User: The target is a nitroreductase from Actinomycetes.

Target sequence: MTGSQEAARRRARTRLLQKYLINPPSKLLTTLGLLRGHIILETTGRRSGKRRRTVLGAQRAGSVLWVVAEQGRHAGYVRNLISQPRVRVRVDGRWHDARATVLDQDDVDARLASFEDQKHVAMVRRFGTSLLTVSIELDGH

Starting minibinder: DDLMLYFILTRFIKVIVMLLDDDVDKEELQSQVTNLNKHVKENKDKMSPEAKALFKDFQKFMKAFSKENPGFKFDFEFVFE

Predicted starting complex, target first:
Amino acid sequence: MTGSQEAARRRARTRLLQKYLINPPSKLLTTLGLLRGHIILETTGRRSGKRRRTVLGAQRAGSVLWVVAEQGRHAGYVRNLISQPRVRVRVDGRWHDARATVLDQDDVDARLASFEDQKHVAMVRRFGTSLLTVSIELDGH
Amino acid sequence: DDLMLYFILTRFIKVIVMLLDDDVDKEELQSQVTNLNKHVKENKDKMSPEAKALFKDFQKFMKAFSKENPGFKFDFEFVFE
Repeated sequence: MTGSQEAARRRARTRLLQKYLINPPSKLLTTLGLLRGHIILETTGRRSGKRRRTVLGAQRAGSVLWVVAEQGRHAGYVRNLISQPRVRVRVDGRWHDARATVLDQDDVDARLASFEDQKHVAMVRRFGTSLLTVSIELDGH
Repeated sequence: DDLMLYFILTRFIKVIVMLLDDDVDKEELQSQVTNLNKHVKENKDKMSPEAKALFKDFQKFMKAFSKENPGFKFDFEFVFE
């Protein structure tokens, strides 16, 4: 895909979002502030090589952000971080470079029990289809 | 159902963040939108007026997006008039 065509498609999507979802960037920031214990994870798309961002519930323990992927390896961001473990994450209002690792041997039930945000835990337990622990180690620790 | 609405909102936010990316993964977007719409449809009558308004606006966005992007194949029914 040419960069010119991609840029035009991005502008069209942005115009539509702005037209129908008034002030989406401001509303999203407000919503993220209301969803305590959530981060923004940025991975490299395994096919495109481009930045991909998603919002995840996470528990911070020192230099590690713990995530339980609700759809396991079916999730796009999981497939991306397996392909390129070097990621970026926004937590506590700041972007960090980090390394993400899938931990197949982790005790998911014990991991979820360690989360402070029990509403998030309840959501993961009720709606998760394949639970998989991901650790995100922040650089500079 | 507070937990279901919380879940639906997190899925909505994931879709919005994806749409703001430089390039959209077609298959991932189609999957996430289909999943979101399923949950919205199943819980339409249980939503607050604010949540209904949000998803009515999102439905209008999706109608326009689909018209402008015919290569996307969304397996979903429009829930609101």

All structures and outcomes discussed here come from computation, not measurement.

What does Phe7→Met/Ile13→Val/Glu28→Asp do to the binder?

Advisor: This variant is predicted to bind more weakly, so the starting design remains the current lead. In the binder's first helix, Met7 keeps phenylalanine's contacts with target Met123 and Phe127, but the smaller Val13 meets target Leu35 instead of Val55. Binder Lys14 also loses its hydrogen bond to that valine's backbone. In the second helix, Glu28 grazed target Gly76, while the shorter aspartate finds no lasting partner. Any of these changes could contribute.

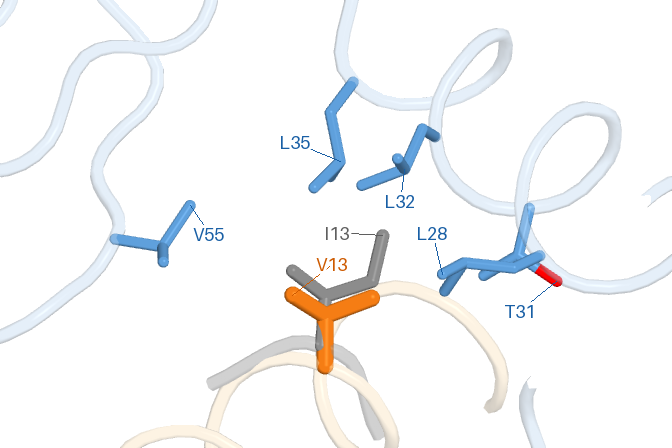
Ile13→Val near target Leu35 and Val55, with the old side chain in gray, the new one in orange and target residues in blue. Throughout, dashed lines are the polar contacts of just the one model drawn; the discussion ignores those that don't recur across predictions.

User: What about Tyr6→Asp/Phe7→Gln/Asp22→Tyr?

Advisor: Predicted binding is greatly reduced, and the binder can no longer be placed reliably. Tyr6 and Phe7 lay against target Lys119, Met123 and Phe127, while Asp22, in a loop, formed salt bridges with target Arg10 and Arg51. The variant plausibly gives up both hydrophobic packing and charge pairing.

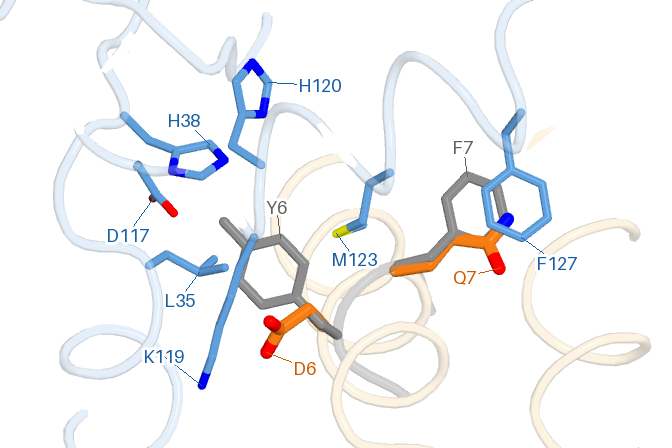
Tyr6→Asp and Phe7→Gln with target Lys119, Met123 and Phe127.

User: And Leu20→Trp/Val24→Glu?

Advisor: Predicted binding is essentially unchanged, so the lead stays. Trp20 rests against target Leu17 as leucine did. Val24 touched target Arg13, and its replacement forms salt bridges with both Arg9 and Arg13. Losses elsewhere, including the binder's contacts with target Val55 and a salt bridge to Arg51, may offset the gains.

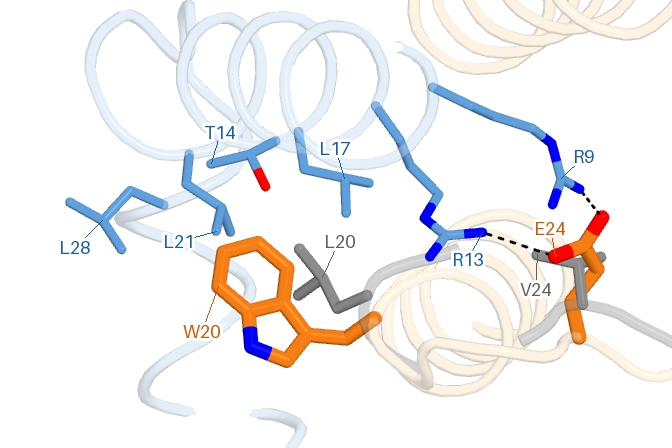
Leu20→Trp and Val24→Glu with target Arg9, Arg13 and Leu17.

User: How does Asp21→Gln fare?

Advisor: It is predicted to bind about as well as the lead and is not kept. This loop residue still hydrogen-bonds to target Arg13 through its own backbone, and to the backbone of target Arg53. Glutamine adds some contact with Arg53, to no evident benefit.

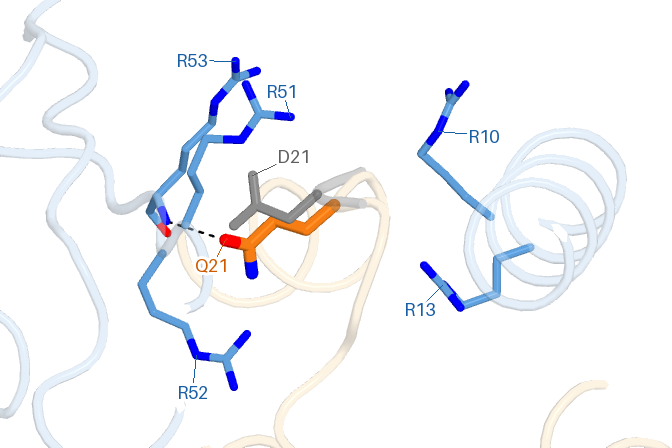
Asp21→Gln with target Arg13 and Arg53.

User: What happens with Leu3→Trp?

Advisor: The variant is a far poorer predicted binder, with no dependable bound arrangement. Leu3, near the start of the first helix, nestles among target Ala122, Met123, Arg126 and Phe127. Tryptophan is hydrophobic too, but its rigid double ring is probably too bulky there.

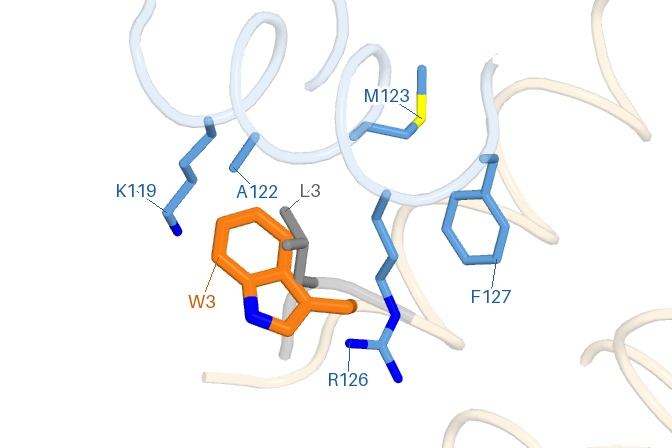
Leu3→Trp with target Ala122, Met123, Arg126 and Phe127.

User: And Tyr6→Ile?

Advisor: This is expected to hurt badly, and the binder's placement again becomes uncertain. Tyr6 lies against target Lys119 and Met123. Since this change stands alone, hydrophobicity is apparently not enough: the site may need tyrosine's reach, flat ring or hydroxyl.

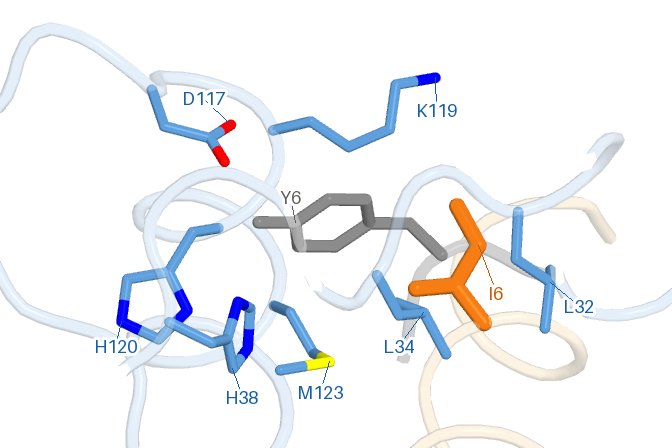
Tyr6→Ile with target His38, Lys119, His120 and Met123.

User: What does Asp57→Gln do?

Advisor: It is predicted to bind more tightly and becomes the current lead. Position 57, in the third helix, only brushes the target, at Tyr20 and Leu21 before and Tyr20 and Pro24 after. Elsewhere, binder Asp25 gains a salt bridge with target Arg52, and binder Asp23 is no longer close to the like-charged target Glu6. The benefit may be indirect, since the local contacts explain little.

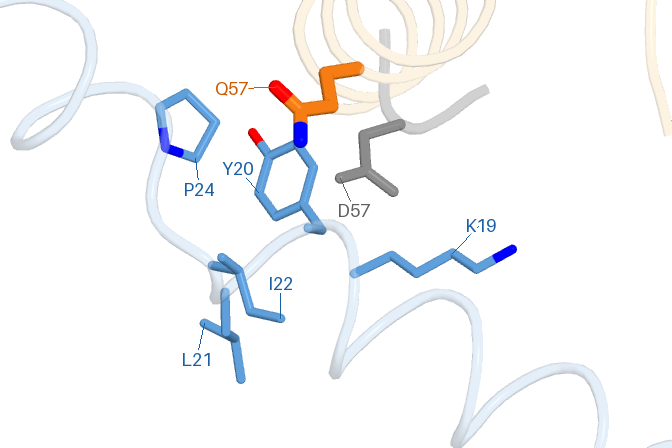
Asp57→Gln with target Tyr20, Leu21 and Pro24.

User: With Gln57 in place, what about Glu28→Val?

Advisor: Predicted binding is reduced, so Glu28 stays. In the current lead, it hydrogen-bonds to the backbone of target Gly76. Valine's short, nonpolar side chain cannot do that and only skims the glycine, which likely explains the loss.

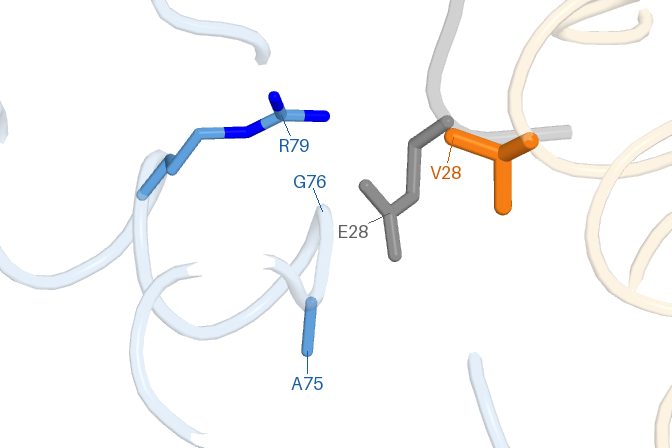
Glu28→Val with target Gly76 and Arg79.

User: How about Leu3→Ile/Arg11→Phe/Asp21→Glu?

Advisor: Together they make a poorer predicted binder. Ile3 retains leucine's partners. Glu21 trades a hydrogen bond to the backbone of target Arg53 for one to Arg13 and a salt bridge with Arg51. Phe11 loses arginine's salt bridge with target Glu70 and finds no stable contact instead. That lost pairing is a reasonable suspect, though it is not isolated here.

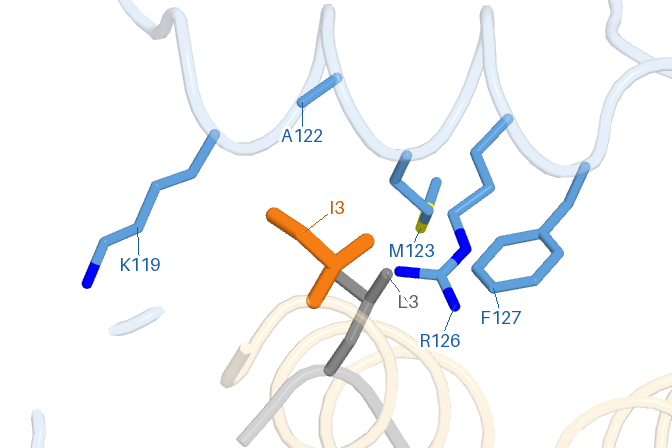
Leu3→Ile with target Ala122, Met123, Arg126 and Phe127.

User: And Asp21→Gln/Glu28→Ala?

Advisor: The pair is expected to hurt. Gln21 stays against target Arg52 and Arg53, but hydrogen-bonds to Arg13 rather than the Arg53 backbone. Ala28 loses the bond to target Gly76. This echoes the valine result, although position 21 may share responsibility.

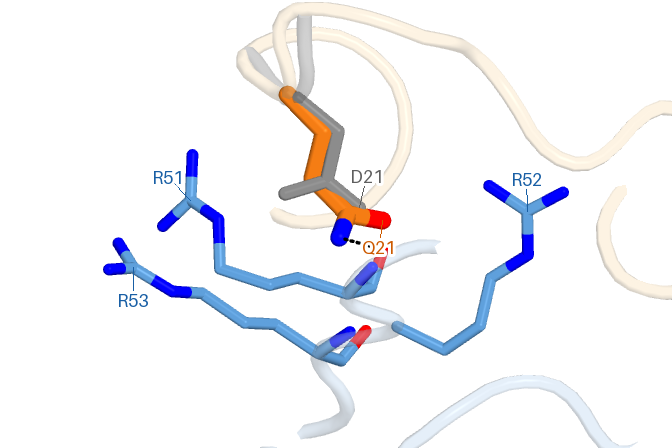
Asp21→Gln with target Arg52 and Arg53, the old binder overlaid on the new pose.

User: What comes of Leu20→Trp/Asp25→Glu?

Advisor: This variant is predicted to bind more weakly. Leu20 only grazes target Arg51 in this lead, whereas Trp20 lies against target Leu17. Glu25, in the loop, keeps aspartate's salt bridge to target Arg52 but loses the close packing. The longer side chain may fit less well, though the contacts do not settle the cause.

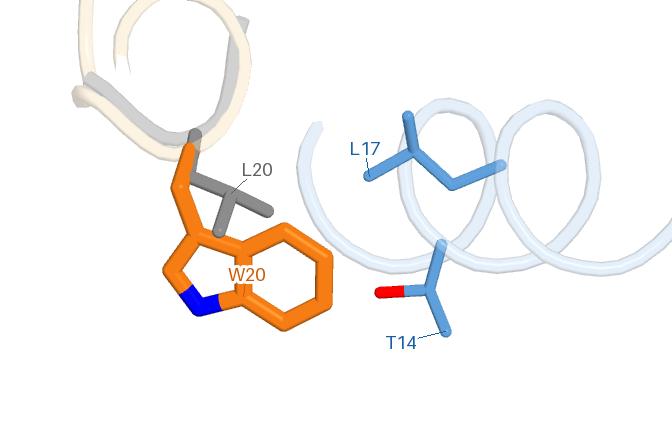
Leu20→Trp with target Thr14 and Leu17, the old binder overlaid on the new pose.

User: What about Phe12→Leu?

Advisor: Predicted binding is reduced, and the lead stands. Neither residue holds a persistent contact with the target, so the interface offers no direct explanation. Phenylalanine might help support the binder's first helix.

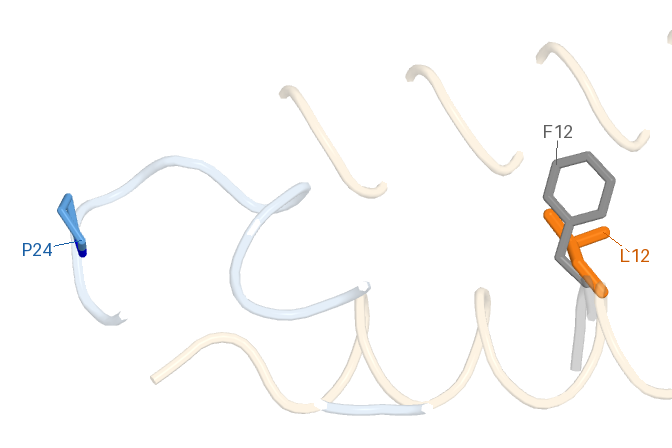
Phe12→Leu with target Pro24.

User: And Thr10→Phe/Ile13→Ser/Lys14→Arg?

Advisor: Predicted binding is improved, and all three changes enter the current lead. Thr10 scarcely reached the target, but Phe10 fits against its His38, Val55, Leu56, His120 and Met123. Lys14 had only glancing contacts, whereas Arg14 hydrogen-bonds to target Thr54 and the Val55 backbone and forms a salt bridge with Glu70. Ser13 touches target Leu32 in place of isoleucine's Leu28 and Leu35. Binder Tyr6 also gains hydrogen bonds to target His38 and His120.

A ring filling a largely nonpolar hollow, with arginine securing its polar rim, would explain the gain, but credit belongs to the set.

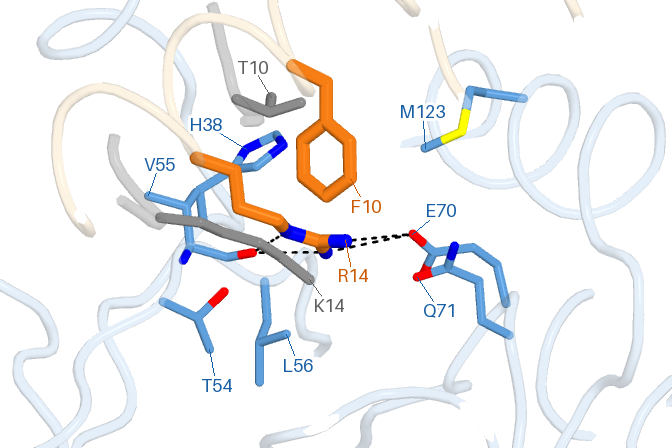
Thr10→Phe and Lys14→Arg with target His38, Thr54, Val55, Leu56, Glu70 and Met123.

User: From there, what does Asp22→Glu/Val24→Pro do?

Advisor: It is expected to help, and this variant takes over as the current lead. The backbone hydrogen bond at position 22 moves from target Arg13 to Arg52, although Glu22 sits near the like-charged target Glu6. Pro24 gives up valine's contact with Arg13 and just brushes Arg52. Elsewhere, binder Leu20 gains a backbone hydrogen bond to target Arg10, and binder Lys26 no longer crowds the positive target Arg9. Proline restricts the backbone, so a better-shaped loop is a possible reason.

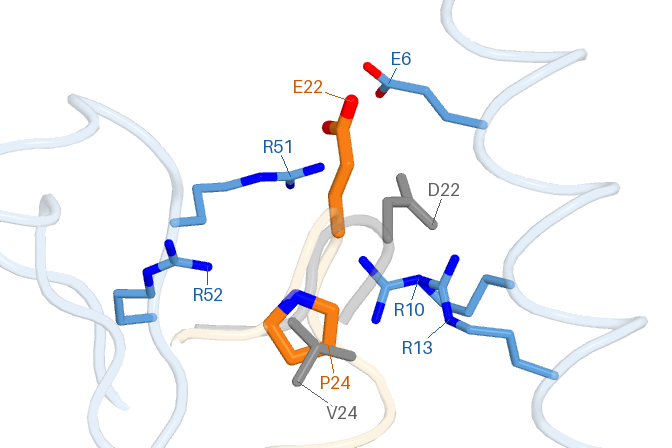
Asp22→Glu and Val24→Pro with target Glu6, Arg10, Arg13 and Arg52.

User: How does Leu20→Lys/Ser31→Glu compare?

Advisor: Predicted binding is about the same, and neither change is kept. Lys20 still lies against target Leu17, presumably using the hydrocarbon part of its side chain, but the backbone bond to target Arg10 disappears. In the second helix, Ser31 had no regular partner, and Glu31 only skims target Gln71.

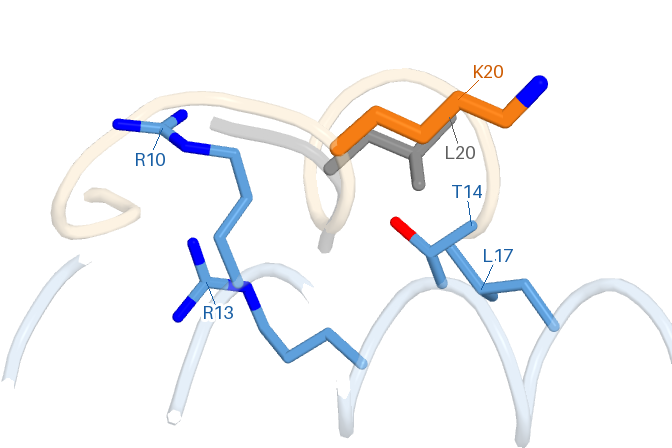
Leu20→Lys with target Arg10 and Leu17.

User: And Asp21→Gln on this lead?

Advisor: Here it is predicted to bind more weakly. Gln21 preserves aspartate's contacts with target Arg13, Arg52 and Arg53. Elsewhere, binder Glu22 gains a salt bridge to target Arg10, but binder Leu20 loses its bond to that arginine and binder Phe12 loses contact with target Leu21. The same change was neutral in the starting design, so its effect seems to depend on the surrounding residues.

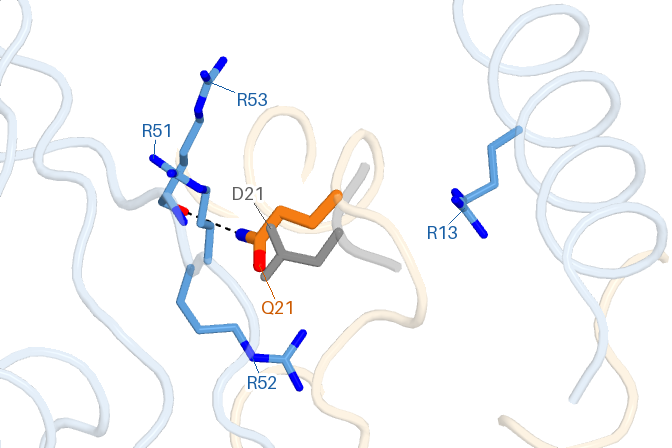
Asp21→Gln with target Arg13, Arg52 and Arg53.

User: Which design comes out best overall?

Advisor: The one carrying Thr10→Phe/Ile13→Ser/Lys14→Arg/Asp22→Glu/Val24→Pro/Asp57→Gln. It is a much better predicted binder than the start, and its interface is modelled with confidence.

Final sequence: DDLMLYFILFRFSRVIVMLLDEDPDKEELQSQVTNLNKHVKENKDKMSPEAKALFKQFQKFMKAFSKENPGFKFDFEFVFE

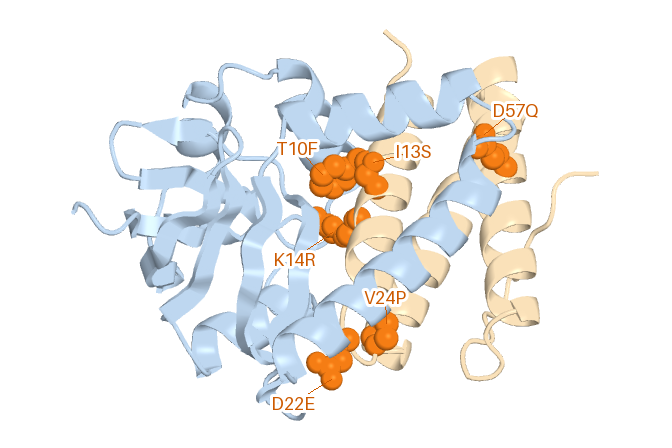
The whole final complex, with the target in pale blue, the binder in pale orange and side chains that differ from the start as orange spheres.

User: So what does this target want from a binder?

Advisor: The predictions favor a first helix with well-fitted hydrophobic and aromatic side chains. Binder Leu3, Met4 and Phe7 cover the patch around target Met123 and Phe127. Tyr6 combines packing with hydrogen bonds to target His38 and His120, and Phe10 reaches target Val55 and Leu56. Beside them, positive Arg11 and Arg14 pair with target Glu70.

They also favor an acidic loop, with Asp21, Glu22 and Asp23 along target Lys50, Arg52 and Arg53, and a glutamate at binder position 28 to reach target Gly76 and Arg79. In the third helix, Phe61, Ala64 and Phe65 cover the nonpolar surface around target Leu16, Leu17 and Tyr20, though these were never varied. Neutral glutamine is preferred to aspartate at position 57, while position 20 appears more tolerant.

The predictions argue most strongly against tryptophan at position 3 and replacing Tyr6 with isoleucine or, in combination, aspartate. They also disfavor short nonpolar residues at 28, leucine at 12 and, in the final loop, glutamine at 21.